The target was the bacterial killer suppression protein HigA, or possibly one domain of it. Its binding site was a mostly helical surface rich in lysine and arginine, interrupted by a short loop carrying a glutamate and a glutamine.

Target sequence: MEISYKNRKLEKQLTDPKEMAKAFEQLARKVNQRLKDLTDADTLAIMRTIPAAKCHELTGNRKGELAVDVSGNYRMIFEPNHDPKPKKDDGSLNWEQVTKIQINEIEDYH

The starting design was a 92-residue minibinder: MKNLTKKEREILESFKKFYRVNLKEAKRDIEEGDKYDPNEVKELFLALVAYRIDEVGREKVLKLLKEFYEEIKDEMNEDDRKFIKELIKELQ

The two are predicted to dock like this:
Amino acid sequence: MEISYKNRKLEKQLTDPKEMAKAFEQLARKVNQRLKDLTDADTLAIMRTIPAAKCHELTGNRKGELAVDVSGNYRMIFEPNHDPKPKKDDGSLNWEQVTKIQINEIEDYH
Amino acid sequence: MKNLTKKEREILESFKKFYRVNLKEAKRDIEEGDKYDPNEVKELFLALVAYRIDEVGREKVLKLLKEFYEEIKDEMNEDDRKFIKELIKELQ
Repeated sequence: MEISYKNRKLEKQLTDPKEMAKAFEQLARKVNQRLKDLTDADTLAIMRTIPAAKCHELTGNRKGELAVDVSGNYRMIFEPNHDPKPKKDDGSLNWEQVTKIQINEIEDYH
Repeated sequence: MKNLTKKEREILESFKKFYRVNLKEAKRDIEEGDKYDPNEVKELFLALVAYRIDEVGREKVLKLLKEFYEEIKDEMNEDDRKFIKELIKELQ
């Protein structure tokens, strides 16, 4: 998919190997792996074929965001970068039509 | 253990943690059908080493890599030992 970043700091951390190693250290490999999975996926629907990523939509006050697992207690948070967002007839997100995403953060789930 | 500053000990522990976490995650990746690329691990370790060289200088990082190797070499496979030895040689 086409990847954008919420801010310049995050873009630098996710596109420069030295900045990635600095920010994530031992987690850098899994961060990079999930970023490659998202980049190589033509649509969000492809993420269903990667069980280890555990790609899912968030609920409640995080509705409209999605997560993938990075390692143990960490996850990558992103959202569809479409206006309007692609929806099915029932109003749910149409994963097969999501081709652009914005990475918002990598967070400790604890 | 040598006479290490707090910062030097932190860097040494970060090298050990990087290796040990990636060894554990490699086993988990295989069990879960996730991808594992040992060349990517090596590239990211080199990026970590380069970051630490910028932070504390080449001579200190070389000392810490030698300490790292001596502490962890028996936990490594032969390919990993060869990789670290060549890196130490290149930094001398």

The binder met the site with its first two helices and the loop between them. All structures here were generated by a model, and all binding effects were predicted from them rather than measured. Each step made substitutions in the reference, meaning the best binder design up to that point.

The first step, Lys35→Tyr/Tyr36→Glu, changed the binder's loop, where Lys35 made a backbone hydrogen bond to target Gln33 and Tyr36 rested against target Arg29. The predicted effect on binding, judged against the starting design, was a reduction. Tyr35 found no steady partner, and Glu36 only grazed target Gln33. Losing the aromatic cover on the arginine may have contributed, and the pair was dropped.

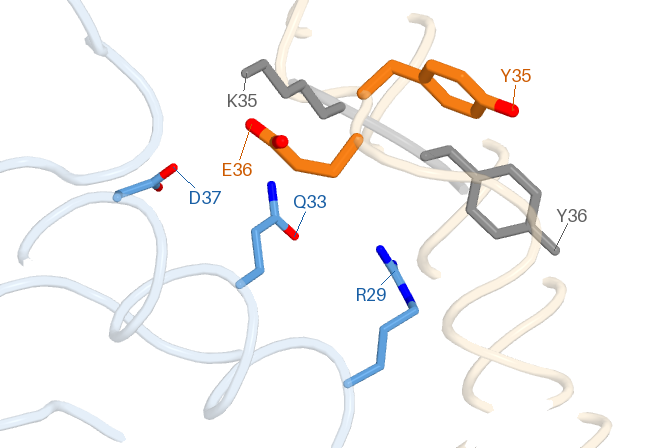
Lys35→Tyr/Tyr36→Glu, with old side chains in gray, new ones in orange, and target Arg29, Gln33 and Asp37 in blue. The close-ups each come from a single predicted structure, whose polar contacts are dashed; the text goes by what most predictions agree on, which may be fewer bonds.

Next came Ala47→Ser/Asp54→Gln in the second helix. Ala47 had touched target Pro17, and Asp54 had formed a salt bridge with target Lys18. Per the model, the pair probably lowered affinity sharply, and it was discarded. The binder could not be placed reliably on HigA, so blaming the loss of Asp54's charge would be only a guess.

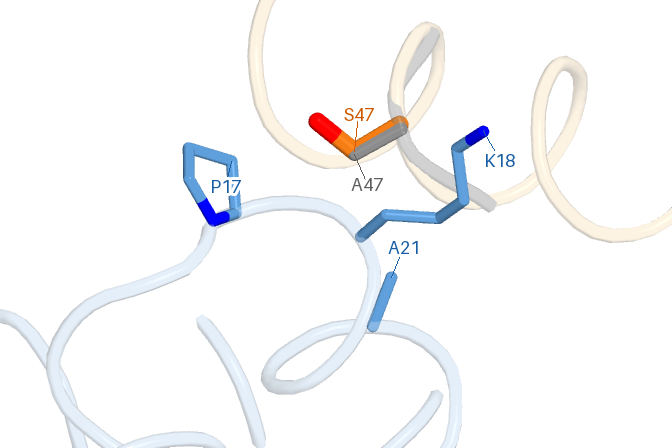
Ala47→Ser beside target Pro17, Lys18 and Ala21.

Glu40→Asp/Ala47→Gly replaced the same alanine, along with a glutamate that hydrogen-bonded to target Asn32 and paired with target Lys36. Versus the reference, this variant was predicted to be the stronger binder, and it became the new reference. Asp40 kept the salt bridge, while Gly47 barely reached the target. Binder Glu25 gained contacts with target Arg29 and Lys30, and binder Glu43 with target Pro17, although the loop's hydrogen bonds to target Gln33 disappeared. The smaller residues perhaps let the helices settle differently.

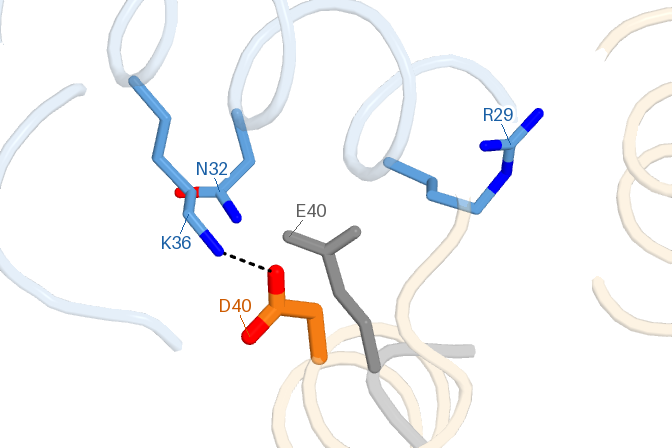
Glu40→Asp with target Arg29, Asn32 and Lys36.

In Lys17→Arg/Glu43→Thr, the old lysine had lain against target Gln26 and the glutamate against target Pro17. The computed effect on binding was an improvement, and both substitutions were carried forward. Arg17 added a salt bridge to target Glu25 and a hydrogen bond to target Gln26, while Thr43 kept the proline contact. Arginine's broad guanidinium group can serve neighboring partners at once, a plausible advantage, though threonine may have helped too.

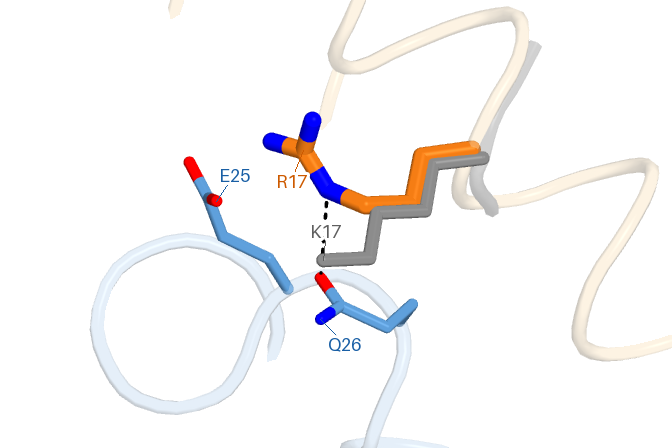
Lys17→Arg near target Glu25 and Gln26.

Arg17→Val/Leu44→Val then exchanged that arginine and a second-helix leucine nestled among target Pro17, Met20, Ala28 and Arg29. According to the model, affinity probably fell steeply, so the reference stood. Val17 had no lasting contact, and Val44 reached only target Ala28. Valine was apparently too short to fill the leucine's place, and it could offer none of arginine's polar bonds.

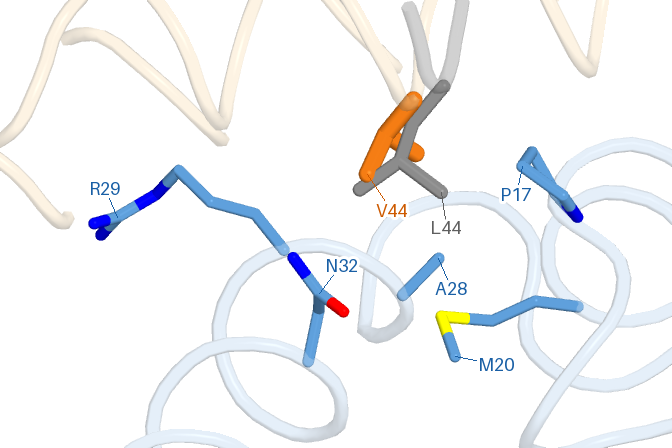
Leu44→Val among target Pro17, Met20, Ala28, Arg29 and Asn32.

Glu25→Gln/Leu44→Val combined the same leucine substitution with one at binder Glu25, which had a salt bridge to target Arg29 and leaned on target Lys30. The variant was predicted to bind more weakly than the reference and was set aside. Neutral Gln25 kept only the lysine contact, and Val44 again touched only target Ala28. Two losses sharing Val44 suggested that leucine's reach mattered, although the substitution was never tested alone.

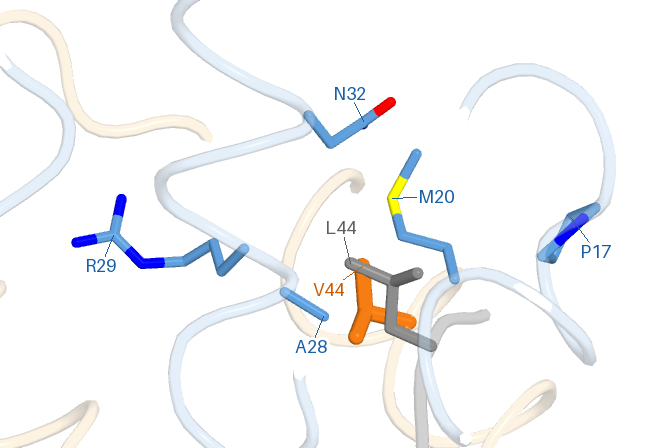
Leu44→Val shown with target Pro17, Met20, Ala28, Arg29 and Asn32.

Leu23→Phe/Leu48→Tyr involved Leu23 in the first helix, which had no steady target contact, and Leu48 in the second, which brushed target Ala21. Judged against the reference, the modelled effect was better binding, and this design took over. Tyr48 packed against target Ala21 and Glu25 and hydrogen-bonded to the latter, while Phe23 stayed out of the interface. Binder Asn22 gained hydrogen bonds to the target backbone, and binder Arg17 lost its polar bonds. Tyrosine's longer, hydroxyl-tipped side chain likely suited this partly polar patch, though an indirect contribution from Phe23 remained possible.

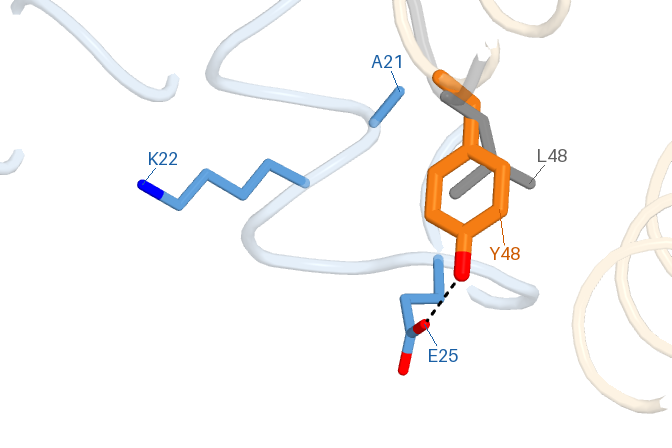
Leu48→Tyr beside target Ala21, Lys22 and Glu25.

The following step was Val21→Tyr/Asn22→Tyr in the first helix. Both old residues touched target Gln26, and Asn22 also hydrogen-bonded to the backbone of target Glu25 and Arg29. Per the model, the pair probably cost a great deal of affinity, and it was not kept. Tyr21 still met the glutamine, but Tyr22 retained only the backbone bond to target Glu25, whose salt bridge with binder Arg52 was lost. Two large rings may have crowded the target's loop.

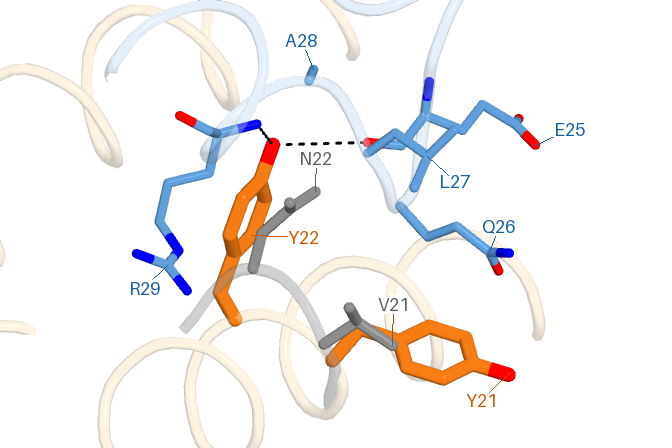
Val21→Tyr/Asn22→Tyr along target Glu25 through Arg29.

Val21→Ala/Ile30→Ala trimmed the valine beside target Gln26 and an isoleucine with no steady target partner. In the prediction, the variant bound about as well as the reference, which was retained. Ala21 still touched the glutamine, suggesting that a small side chain sufficed there. Binder Asp29 lost its salt bridge to target Arg29, while binder Phe18 gained contact with target Ala21.

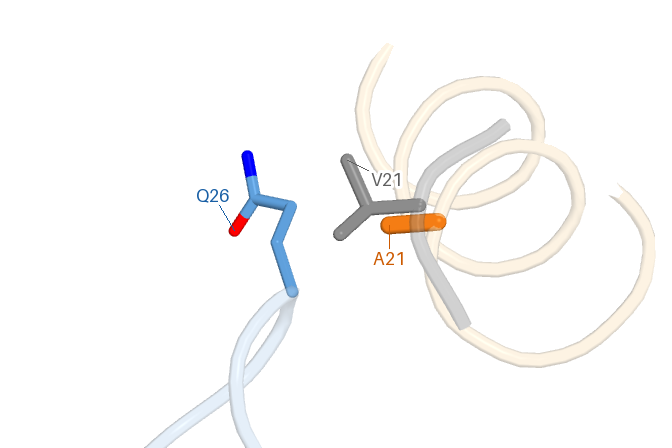
Val21→Ala next to target Gln26.

Asp34→Glu/Glu86→Asp exchanged one acid for another at each position. In the binder's loop, Asp34 paired with target Arg34, touched target Ala52 and sat near the like charge of target Asp37; Glu86, in the fourth helix, had no steady contact. The predicted effect on binding was neutral, leaving the reference unchanged. Glu34 preserved the salt bridge and the alanine contact, so charge seemed to matter more than length.

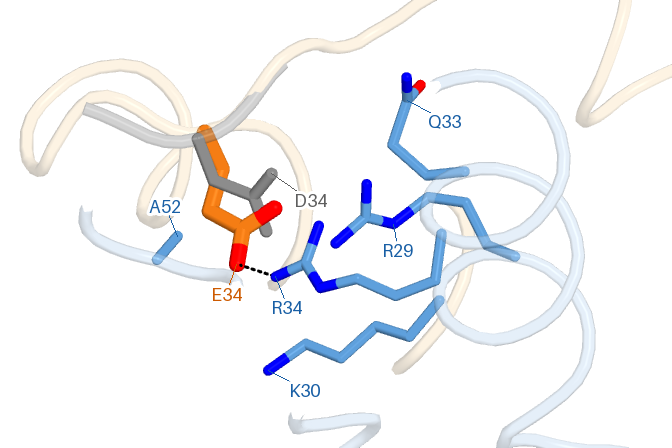
Asp34→Glu with target Arg29, Lys30, Gln33, Arg34 and Ala52.

Phe18→Asn/Asp34→Phe replaced that same aspartate and a first-helix ring lying against target Glu25. The model indicated a probable large drop in affinity, and the pair was rejected. Asn18 hardly reached the glutamate, and binder Asn22 lost its bonds to the target backbone. Phe34 lay against target Lys30, Gln33 and Arg34, but this packing apparently could not make up for the missing salt bridge and the losses along the first helix.

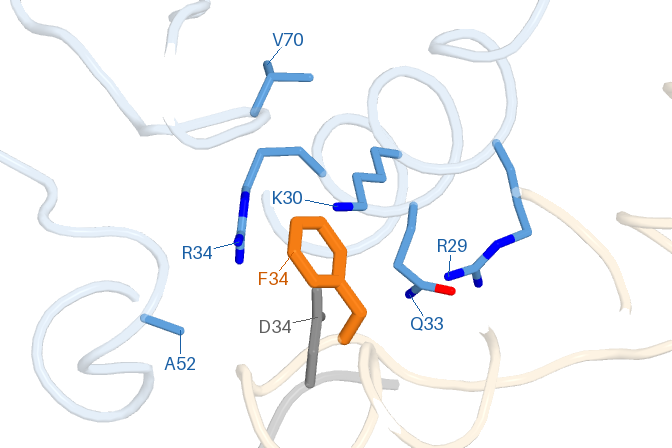
Asp34→Phe with target Arg29, Lys30, Gln33, Arg34, Ala52 and Val70.

Before Lys35→Tyr/Thr43→Phe, the lysine made a backbone hydrogen bond to target Arg29, touched target Gln33 and paired with target Asp37, while the threonine met target Pro17. The variant was predicted to be a far weaker binder than the reference and went no further. Tyr35 kept only the glutamine contact, and Phe43 merely skimmed the proline. Lost charge pairing and a poorly fitting ring were both plausible causes.

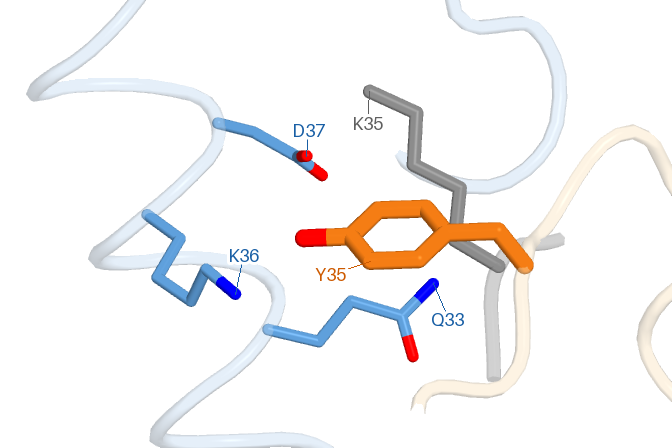
Lys35→Tyr near target Gln33, Lys36 and Asp37.

Asn22→Leu/Val41→Trp altered two residues that packed against target Arg29, the asparagine also bonding to the target backbone. The computed effect was reduced binding, so the reference held. Both new side chains made only glancing contact with the arginine, although binder Glu25 regained its salt bridge to it. Leucine lacks asparagine's hydrogen-bonding amide, and tryptophan may have been too large for the valine's space.

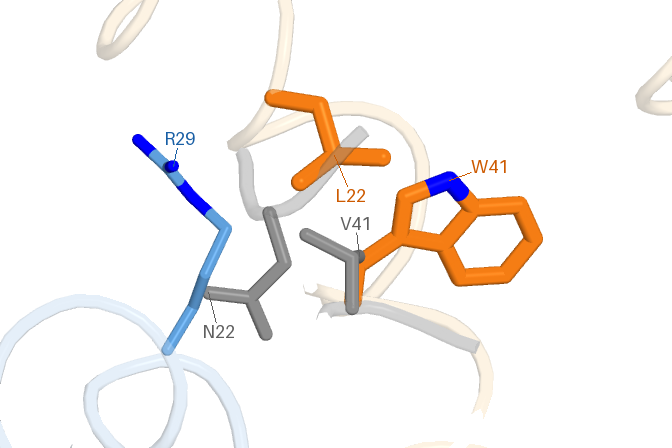
Asn22→Leu/Val41→Trp around target Arg29, with the old binder superimposed on the new pose.

Asn22→Ser/Ala26→Trp changed that asparagine again, together with an alanine one helical turn away that also touched target Arg29. Per the model, affinity probably decreased, and neither substitution was kept. Ser22 still touched the arginine but bonded to the backbone of target Gln26 instead, and Trp26 found no stable contact. Serine was presumably too short to reproduce asparagine's bonds, though the tryptophan could share the blame.

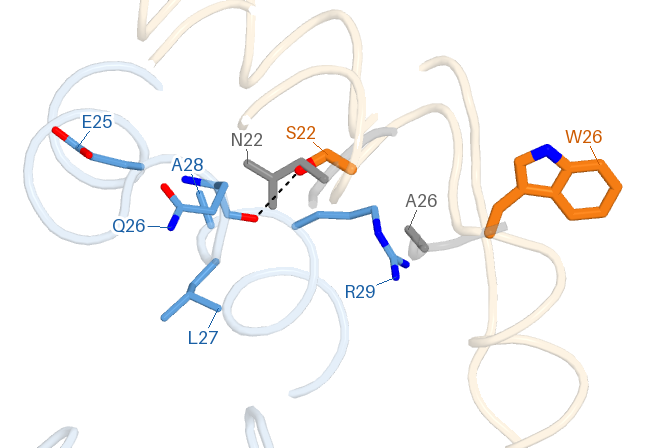
Asn22→Ser/Ala26→Trp along target Glu25 through Arg29.

Arg17→Leu/Val21→Leu centered on target Gln26, which Val21 packed against and Arg17 by now only brushed. Versus the reference, the variant was expected to bind much more weakly, and it was dropped. Both leucines touched the glutamine, so local contacts did not explain the result. Farther away, binder Lys35 lost its salt bridge to target Asp37 and binder Asp34 left target Ala52, hinting at a shift in the binder's seating.

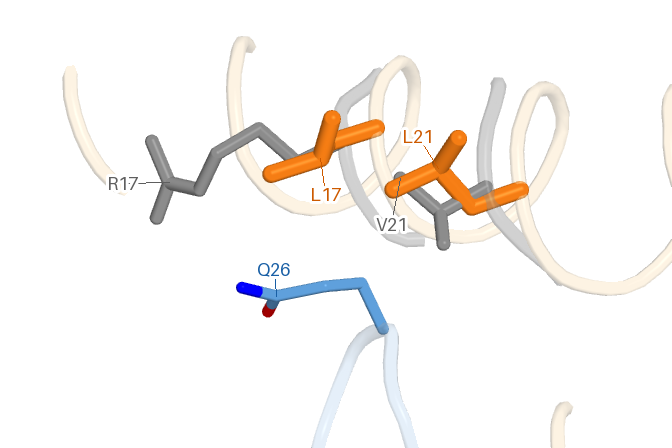
Arg17→Leu/Val21→Leu beside target Gln26.

Lys35→Tyr/Gly47→Trp replaced the lysine paired with target Asp37 and the glycine lying just within reach of target Pro17, Lys18 and Ala21. The modelled effect on binding was a reduction, and the reference stayed. Tyr35 hydrogen-bonded with target Arg29, Gln33 and Asp37, and Trp47 packed against target Pro17 and Lys18. However, the lysine's salt bridge was gone, as was one between binder Asp37 and target Lys36, and these losses may have outweighed the gains.

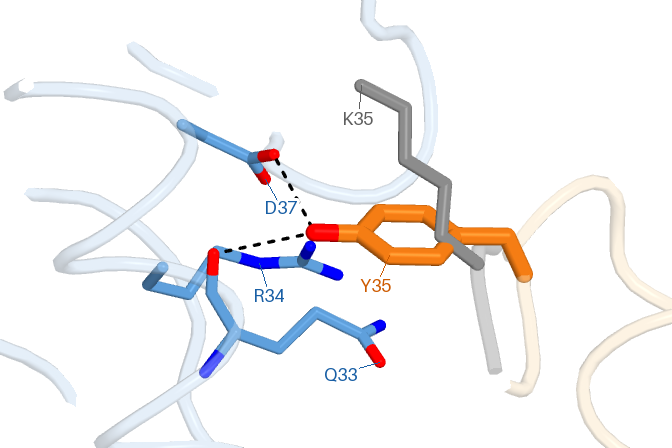
Lys35→Tyr with target Gln33, Arg34 and Asp37.

Glu13→Lys/Gly47→Phe changed the same glycine and a first-helix glutamate without a steady target contact. By the model's estimate, the pair probably weakened binding, and it was not adopted. Lys13 remained unengaged, and Phe47 met target Pro17 and Lys18. Meanwhile, binder Thr43 lost that proline and binder Asp40 its hydrogen bond to target Asn32, as though the ring had wedged the second helix away.

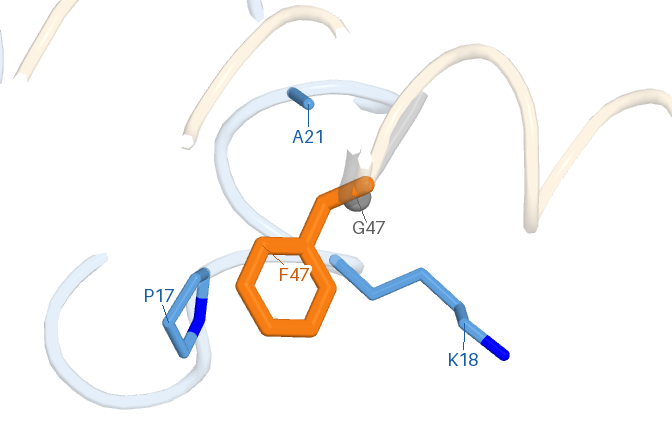
Gly47→Phe beside target Pro17, Lys18 and Ala21.

Phe18→Ser/Asp34→Asn revisited the ring on target Glu25 and the acid paired with target Arg34. The variant was predicted to be a much weaker binder than the reference. Ser18 had no steady contact, Asn34 only grazed target Ala52, and binder Asn22 again lost its bonds to the target backbone. The ring, the charge or both likely mattered, but they were only ever removed together.

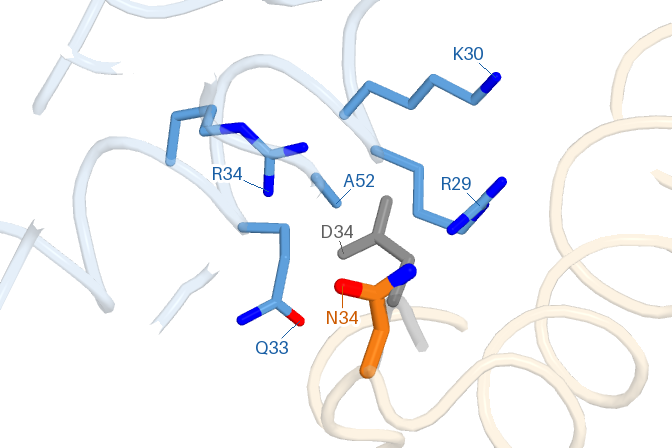
Asp34→Asn with target Arg29, Lys30, Gln33, Arg34 and Ala52.

The best design overall was therefore the reference set in the seventh step, carrying Lys17→Arg/Leu23→Phe/Glu40→Asp/Glu43→Thr/Ala47→Gly/Leu48→Tyr. It was predicted to bind far better than the starting design, and its interface was modelled with confidence.

Final sequence: MKNLTKKEREILESFKRFYRVNFKEAKRDIEEGDKYDPNDVKTLFLGYVAYRIDEVGREKVLKLLKEFYEEIKDEMNEDDRKFIKELIKELQ

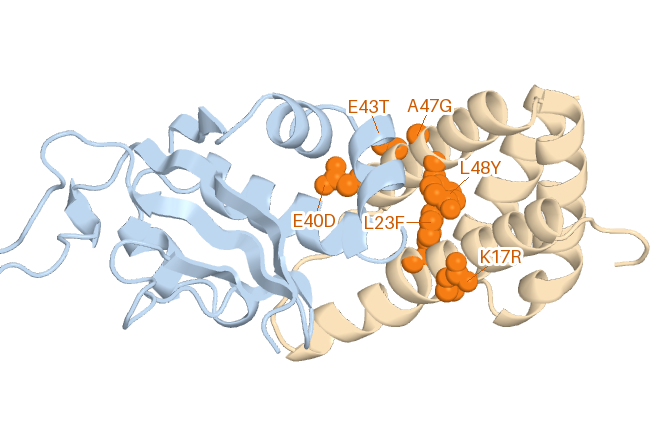
The whole final complex, with the target in pale blue, the binder in pale orange and side chains that differ from the start as orange spheres.

The predictions favored a binder that answered HigA's positive charges with acids: binder Asp29 against target Arg29 and Lys30, aspartate or glutamate at position 34 against target Arg34, Asp37 and Asp40 against target Lys36, and Asp54 against target Lys18. In return, binder Lys35 and Arg52 paired with target Asp37 and Glu25, respectively. Around the target's loop, the favored binder residues were aromatic Phe18 and Tyr48, a small side chain at 21, and Asn22 to bond with the backbone. Binder Ala26, Tyr36 and Val41 surrounded target Arg29, while Leu44 covered the nonpolar patch at target Pro17, Met20 and Ala28, with compact Thr43 and Gly47 nearby on the binder.

The predictions disfavored neutralizing the binder's paired charges, shortening Phe18 or Leu44, replacing Asn22, and placing bulky side chains at positions 21, 26, 41, 43 or 47, even when these made new contacts. Because every step changed two residues, each preference for a single position remained an inference.